# Substitutions in a minibinder against a Rieske protein

The target was the Rieske (2Fe-2S) protein from Microvenator marinus.

Target sequence: MDVDSEHTFYKVCREEEIQENEGKLVHAGTKKLALFLVEGQYYCIQNFCPHAGGFLALGPVEGFIVRCPRHAWGFDMRSGACKTNPRYEANCYPVKTQDGEIWVGLPNSTDPL

Starting binder sequence: GGPEDYEKNPRAFFRSIKETWDRFGRRFTLRRARRAYRVGREEFPNFPDLSEEELRRIARELQ

Every structure and binding outcome described here was predicted by computation, and none was measured.

(1) The first candidate carried V39F, in the binder's second helix, where Val39 lay against target Leu25, Phe55 and Leu58. With V39F introduced, predicted affinity fell below that of the starting design, which remained the baseline. No reliable binding arrangement emerged, perhaps because the ring was too bulky for this hydrophobic site.

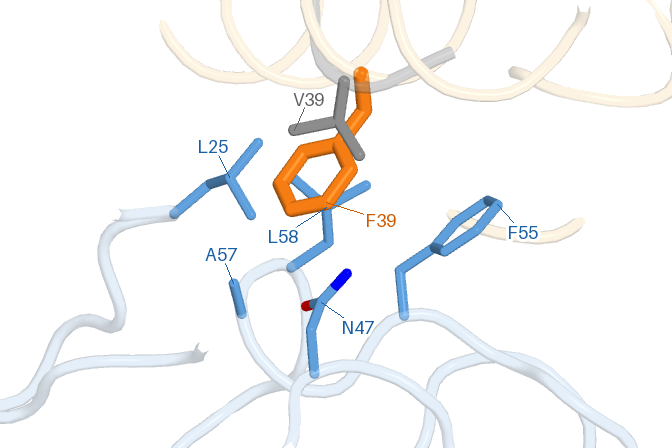
V39F is shown with the old side chain in gray, the new one in orange, and target Leu25, Asn47, Phe55, Ala57 and Leu58 in blue. The close-ups each come from a single predicted structure, whose polar contacts are dashed; the text goes by what most predictions agree on, which may be fewer bonds.

(2) W21Y replaced a first-helix tryptophan that hydrogen-bonded to the backbone of target Leu58 and rested on Gly59 and Pro60. Carrying W21Y, the binder was predicted to attach more firmly, and it became the baseline. Tyrosine kept these interactions, although binder Phe13 left target Phe55 and binder Phe24 left target Pro60. The smaller ring may have fitted better, but the contacts did not explain the gain.

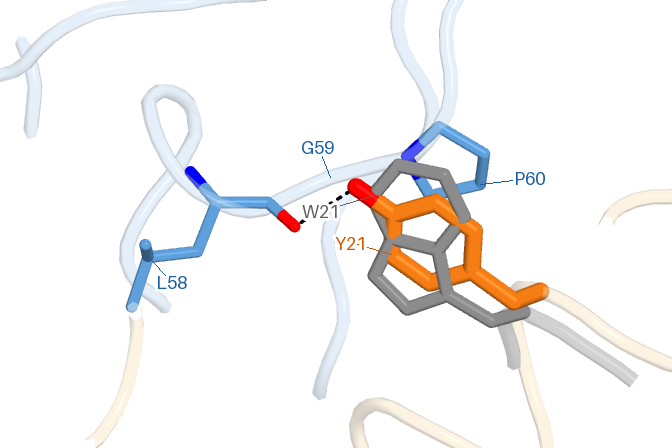
W21Y is shown beside target Leu58, Gly59 and Pro60.

(3) Y21R exchanged that tyrosine, with its contacts to target Leu58, Gly59 and Pro60, for arginine. The substitution greatly weakened the modelled interaction and was discarded. The binder could not be placed with confidence, suggesting that a flexible, charged chain could not stand in for a flat ring over glycine and proline.

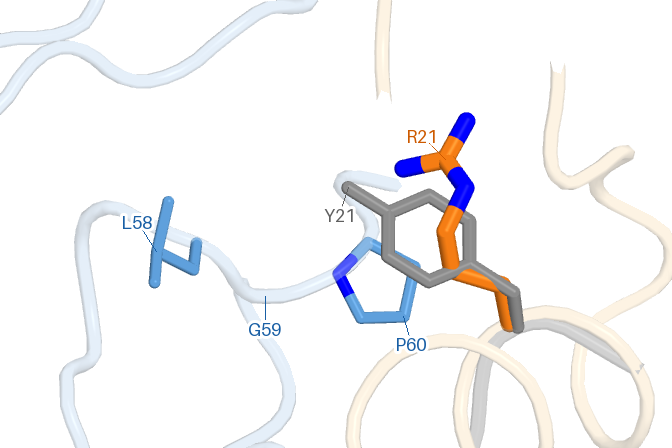
Y21R is shown beside target Leu58, Gly59 and Pro60.

(4) Y21H put histidine against the same three target residues. With it introduced, computed affinity held about steady, and Tyr21 was retained. Histidine still covered target Gly59 and Pro60 but lacked the backbone hydrogen bond. Binder Ile17 gained contact with target Leu58, while binder Arg23 left target Ala72 and binder Glu42 lost its hydrogen bond to target His27. A ring therefore seemed more important here than the hydrogen bond.

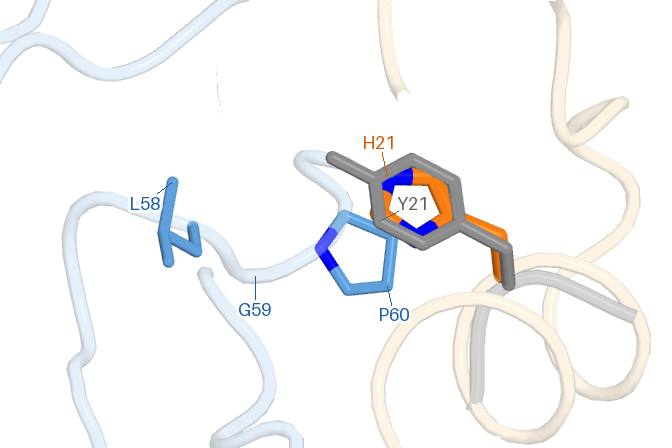
Y21H is shown beside target Leu58, Gly59 and Pro60.

(5) F44M altered the loop after the second helix, where Phe44 touched target Phe55. Carrying F44M, the binder was expected to attach far more firmly, and the substitution joined W21Y in the baseline. Met44 kept that contact, and binder Phe13, Ala36 and Glu42 gained contacts with target Phe55, Leu58 and Leu25, respectively. The pliable methionine may have let both helices settle closer.

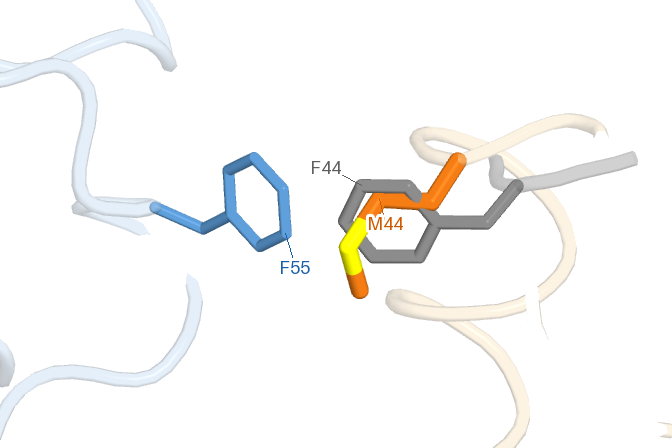
F44M is shown with target Phe55.

(6) E43D shortened a second-helix glutamate that contacted target Lys32, Phe48 and Phe55, forming a salt bridge with Lys32 and a hydrogen bond to Asn47. It greatly weakened the predicted interaction and was dropped. Asp43 kept the packing and salt bridge and added target Leu25 and a backbone hydrogen bond to Lys32, but lost Asn47. Binder Glu42 lost its contact with target Leu25 and its backbone bond to Lys32. A charge held closer to the helix may have sat poorly beside these hydrophobic residues.

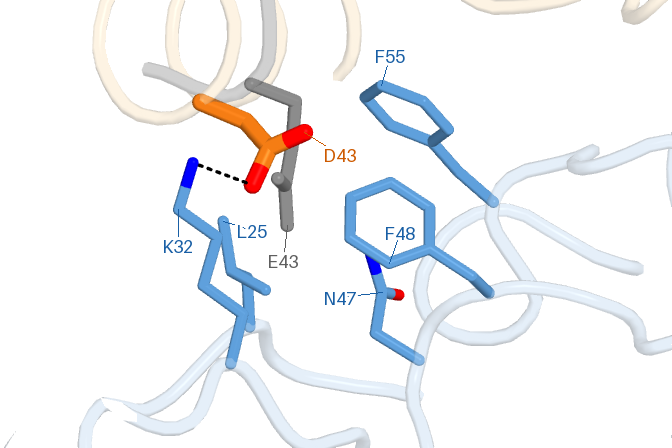
E43D is shown among target Leu25, Lys32, Asn47, Phe48 and Phe55.

(7) S16D replaced a first-helix serine that hydrogen-bonded to the backbone of target Pro69. With S16D introduced, predicted affinity rose, making S16D/W21Y/F44M the baseline. Asp16 only grazed that proline and the hydrogen bond was gone, so the contacts left the improvement unexplained.

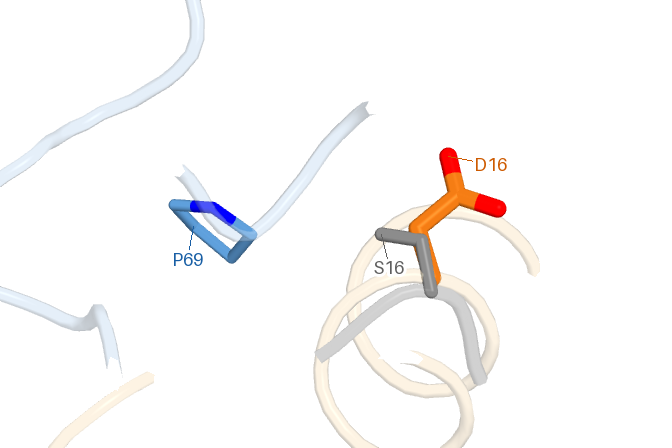
S16D is shown with target Pro69.

(8) E43P replaced Glu43, which in this baseline lay against target Leu25, Lys32 and Phe55 and retained its polar links to Lys32 and Asn47. Carrying E43P, the binder was predicted to attach far less firmly, and the baseline stood. No dependable complex was obtained. Proline, which cannot donate a backbone hydrogen bond, probably distorted the end of the helix.

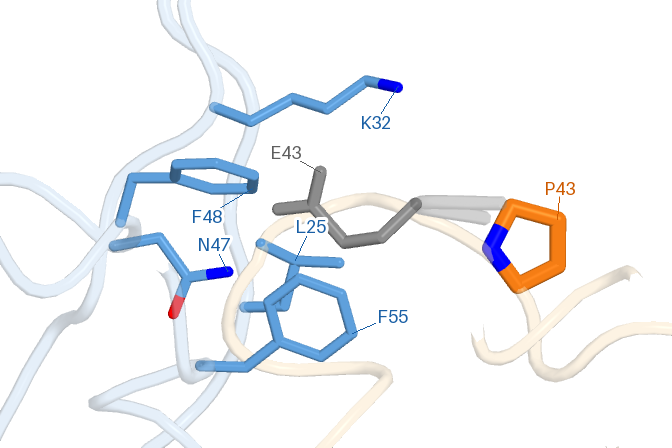
E43P is overlaid on the earlier design's pose, with target Leu25, Lys32, Asn47, Phe48 and Phe55.

(9) V39T placed a hydroxyl where Val39 met target Leu25, Phe55 and Leu58. It weakened the computed interaction, so valine stayed. Thr39 reached both leucines but not the phenylalanine, and a hydrogen bond to target Arg70 passed from binder Tyr6 to the backbone of binder Gly2. Taken with V39F, this suggested that the site preferred a side chain both compact and nonpolar.

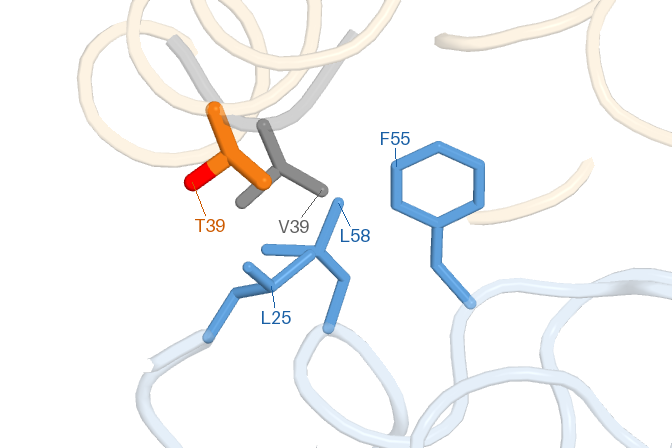
V39T is shown against target Leu25, Phe55 and Leu58.

(10) E42F changed a second-helix glutamate that touched target Leu25, hydrogen-bonded to His27 and bonded through its own backbone to Lys32. With E42F introduced, modelled affinity fell sharply, and the candidate was set aside. Its position on the target was uncertain, possibly because a bulky ring could not replace the polar link to target His27.

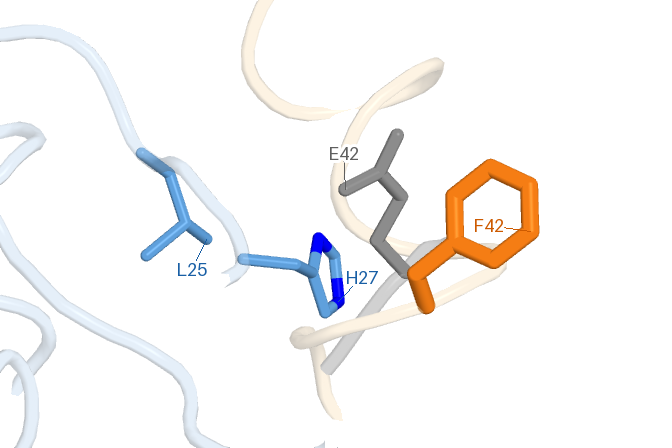
E42F is shown with target Leu25 and His27.

(11) F13K replaced a first-helix phenylalanine lying against target Phe55 and Leu58. Carrying F13K, the binder was expected to hold far less firmly, and Phe13 was kept. Lysine found no stable partner. Binder Val39 and Glu42 both left target Leu25, and the hydrogen bond to target His27 shifted from binder Glu42 to Glu43. Trading a hydrophobic ring for a charge apparently disturbed the second helix's fit as well.

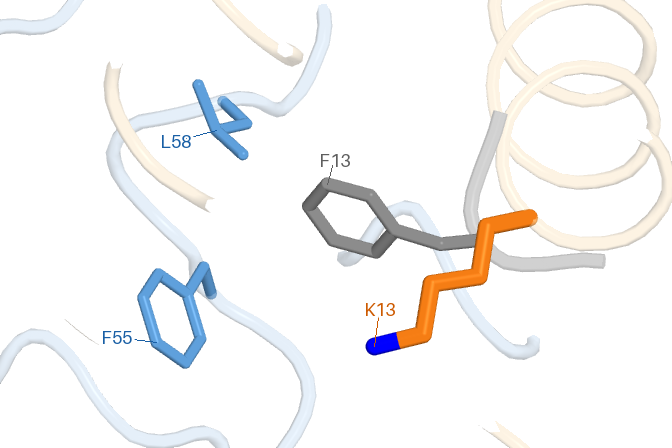
F13K is shown with target Phe55 and Leu58.

(12) I17R put arginine in the first helix, where Ile17 rested on target Pro69. This greatly weakened the predicted interaction and was not carried forward. No binding mode could be assigned reliably, and the long, charged chain was probably ill suited to a close nonpolar contact.

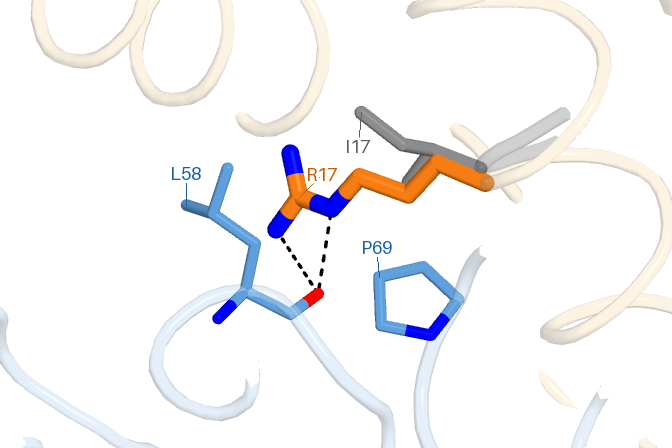
I17R is shown with target Leu58 and Pro69.

(13) E43N substituted a neutral amide for the glutamate that engaged target Leu25, Lys32, Asn47 and Phe55. With E43N introduced, computed affinity was little changed, and the baseline remained. Asn43 lay against target Phe48 and Phe55 without the salt bridge or hydrogen bond, so both appeared dispensable. Because asparagine and aspartate are similar in size, shortening alone was unlikely to explain the E43D result.

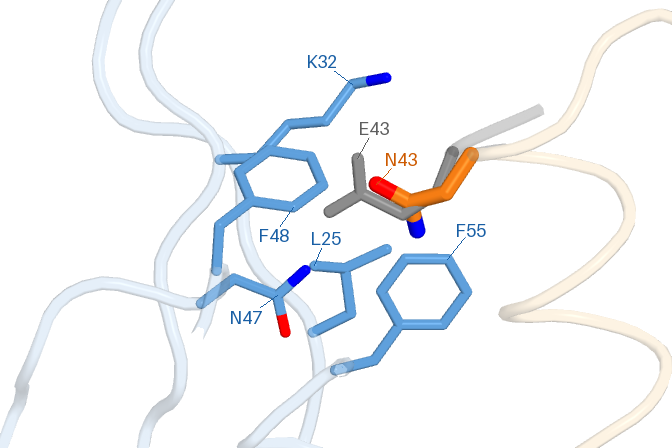
E43N is shown among target Leu25, Lys32, Asn47, Phe48 and Phe55.

(14) R35D reversed the charge of a second-helix arginine that formed a salt bridge with target Glu22, touched Leu58 and hydrogen-bonded to the backbones of Gly23 and Ala57. The candidate was predicted to attach about as firmly as the baseline and was not adopted. Asp35 merely brushed target Leu58, binder Tyr6 lost its bond to target Arg70, and binder Glu43 left target Leu25. However, binder Arg32 now paired with target Glu22, which may have compensated.

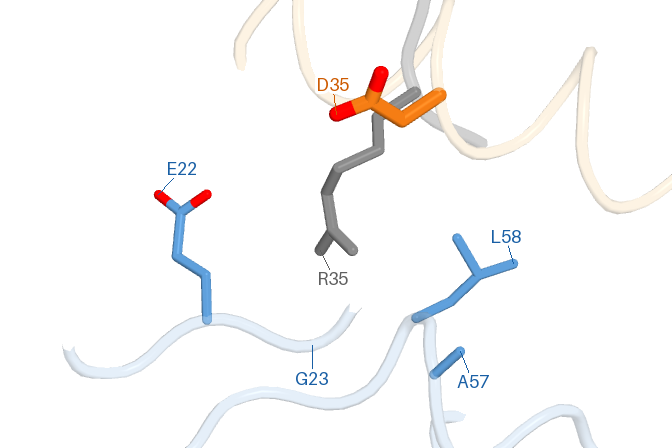
R35D is shown with target Glu22, Gly23, Ala57 and Leu58.

(15) E42I placed isoleucine where Glu42 contacted target Leu25, His27 and Lys32. It severely weakened the modelled interaction, and glutamate was retained. As with phenylalanine, no trustworthy placement resulted, supporting the inference that hydrophobic bulk could not replace glutamate's hydrogen bonding.

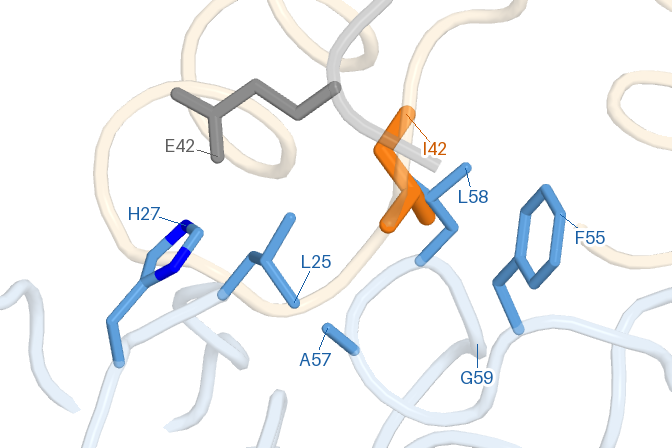
E42I is overlaid on the earlier design's pose, with target Leu25, His27, Phe55, Ala57, Leu58 and Gly59.

(16) E43M exchanged Glu43, with its contacts to target Leu25, Lys32, Asn47 and Phe55, for methionine. With E43M introduced, predicted affinity rose, and the candidate became the baseline. Met43 gave up the polar links but lay against target Leu25, Lys32, Phe48 and Phe55, while binder Glu42 gained packing against target His27. A long, uncharged chain probably matched this largely nonpolar patch better.

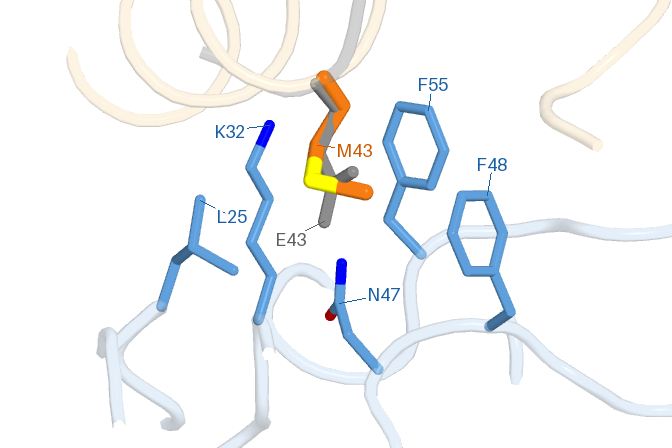
E43M is shown among target Leu25, Lys32, Asn47, Phe48 and Phe55.

(17) G40A added a methyl group in the second helix, where Gly40 scarcely reached target Phe55. Carrying G40A, the binder was expected to attach with roughly equal firmness, so glycine stayed. Ala40 made no persistent target contact, suggesting that the position contributed little directly.

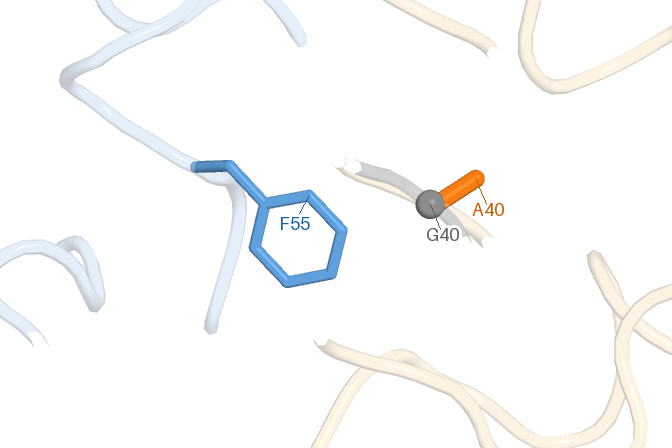
G40A is shown with target Phe55.

The best design overall carried S16D/W21Y/E43M/F44M. It had a confidently modelled interface and was predicted to bind far better than the starting design.

Final binder sequence: GGPEDYEKNPRAFFRDIKETYDRFGRRFTLRRARRAYRVGREMMPNFPDLSEEELRRIARELQ

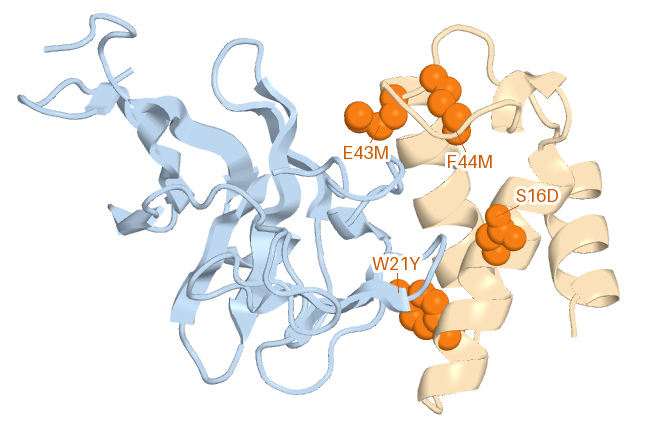
The final complex is shown with the target in pale blue, the binder in pale orange and the S16D/W21Y/E43M/F44M side chains as orange spheres.

The predictions favored nonpolar coverage of target Leu25, Phe48, Phe55 and Leu58, supplied by binder Phe13, a compact Val39 and flexible methionines at 43 and 44, with Met44 giving the largest single gain. Along the first helix they favored a hydrophobic Ile17 against target Pro69 and a ring at 21, tyrosine or comparably histidine, over target Gly59 and Pro60. Binder Glu42, hydrogen-bonded to target His27, was preferred to both hydrophobic replacements, and Asp16 helped for reasons that remained unclear. The salt bridges from binder positions 35 and 43 appeared replaceable, and position 40 accepted glycine or alanine. The predictions argued against positive charge at binder positions 13, 17 and 21, bulk or polarity at 39, hydrophobic side chains at 42, and aspartate or proline at 43.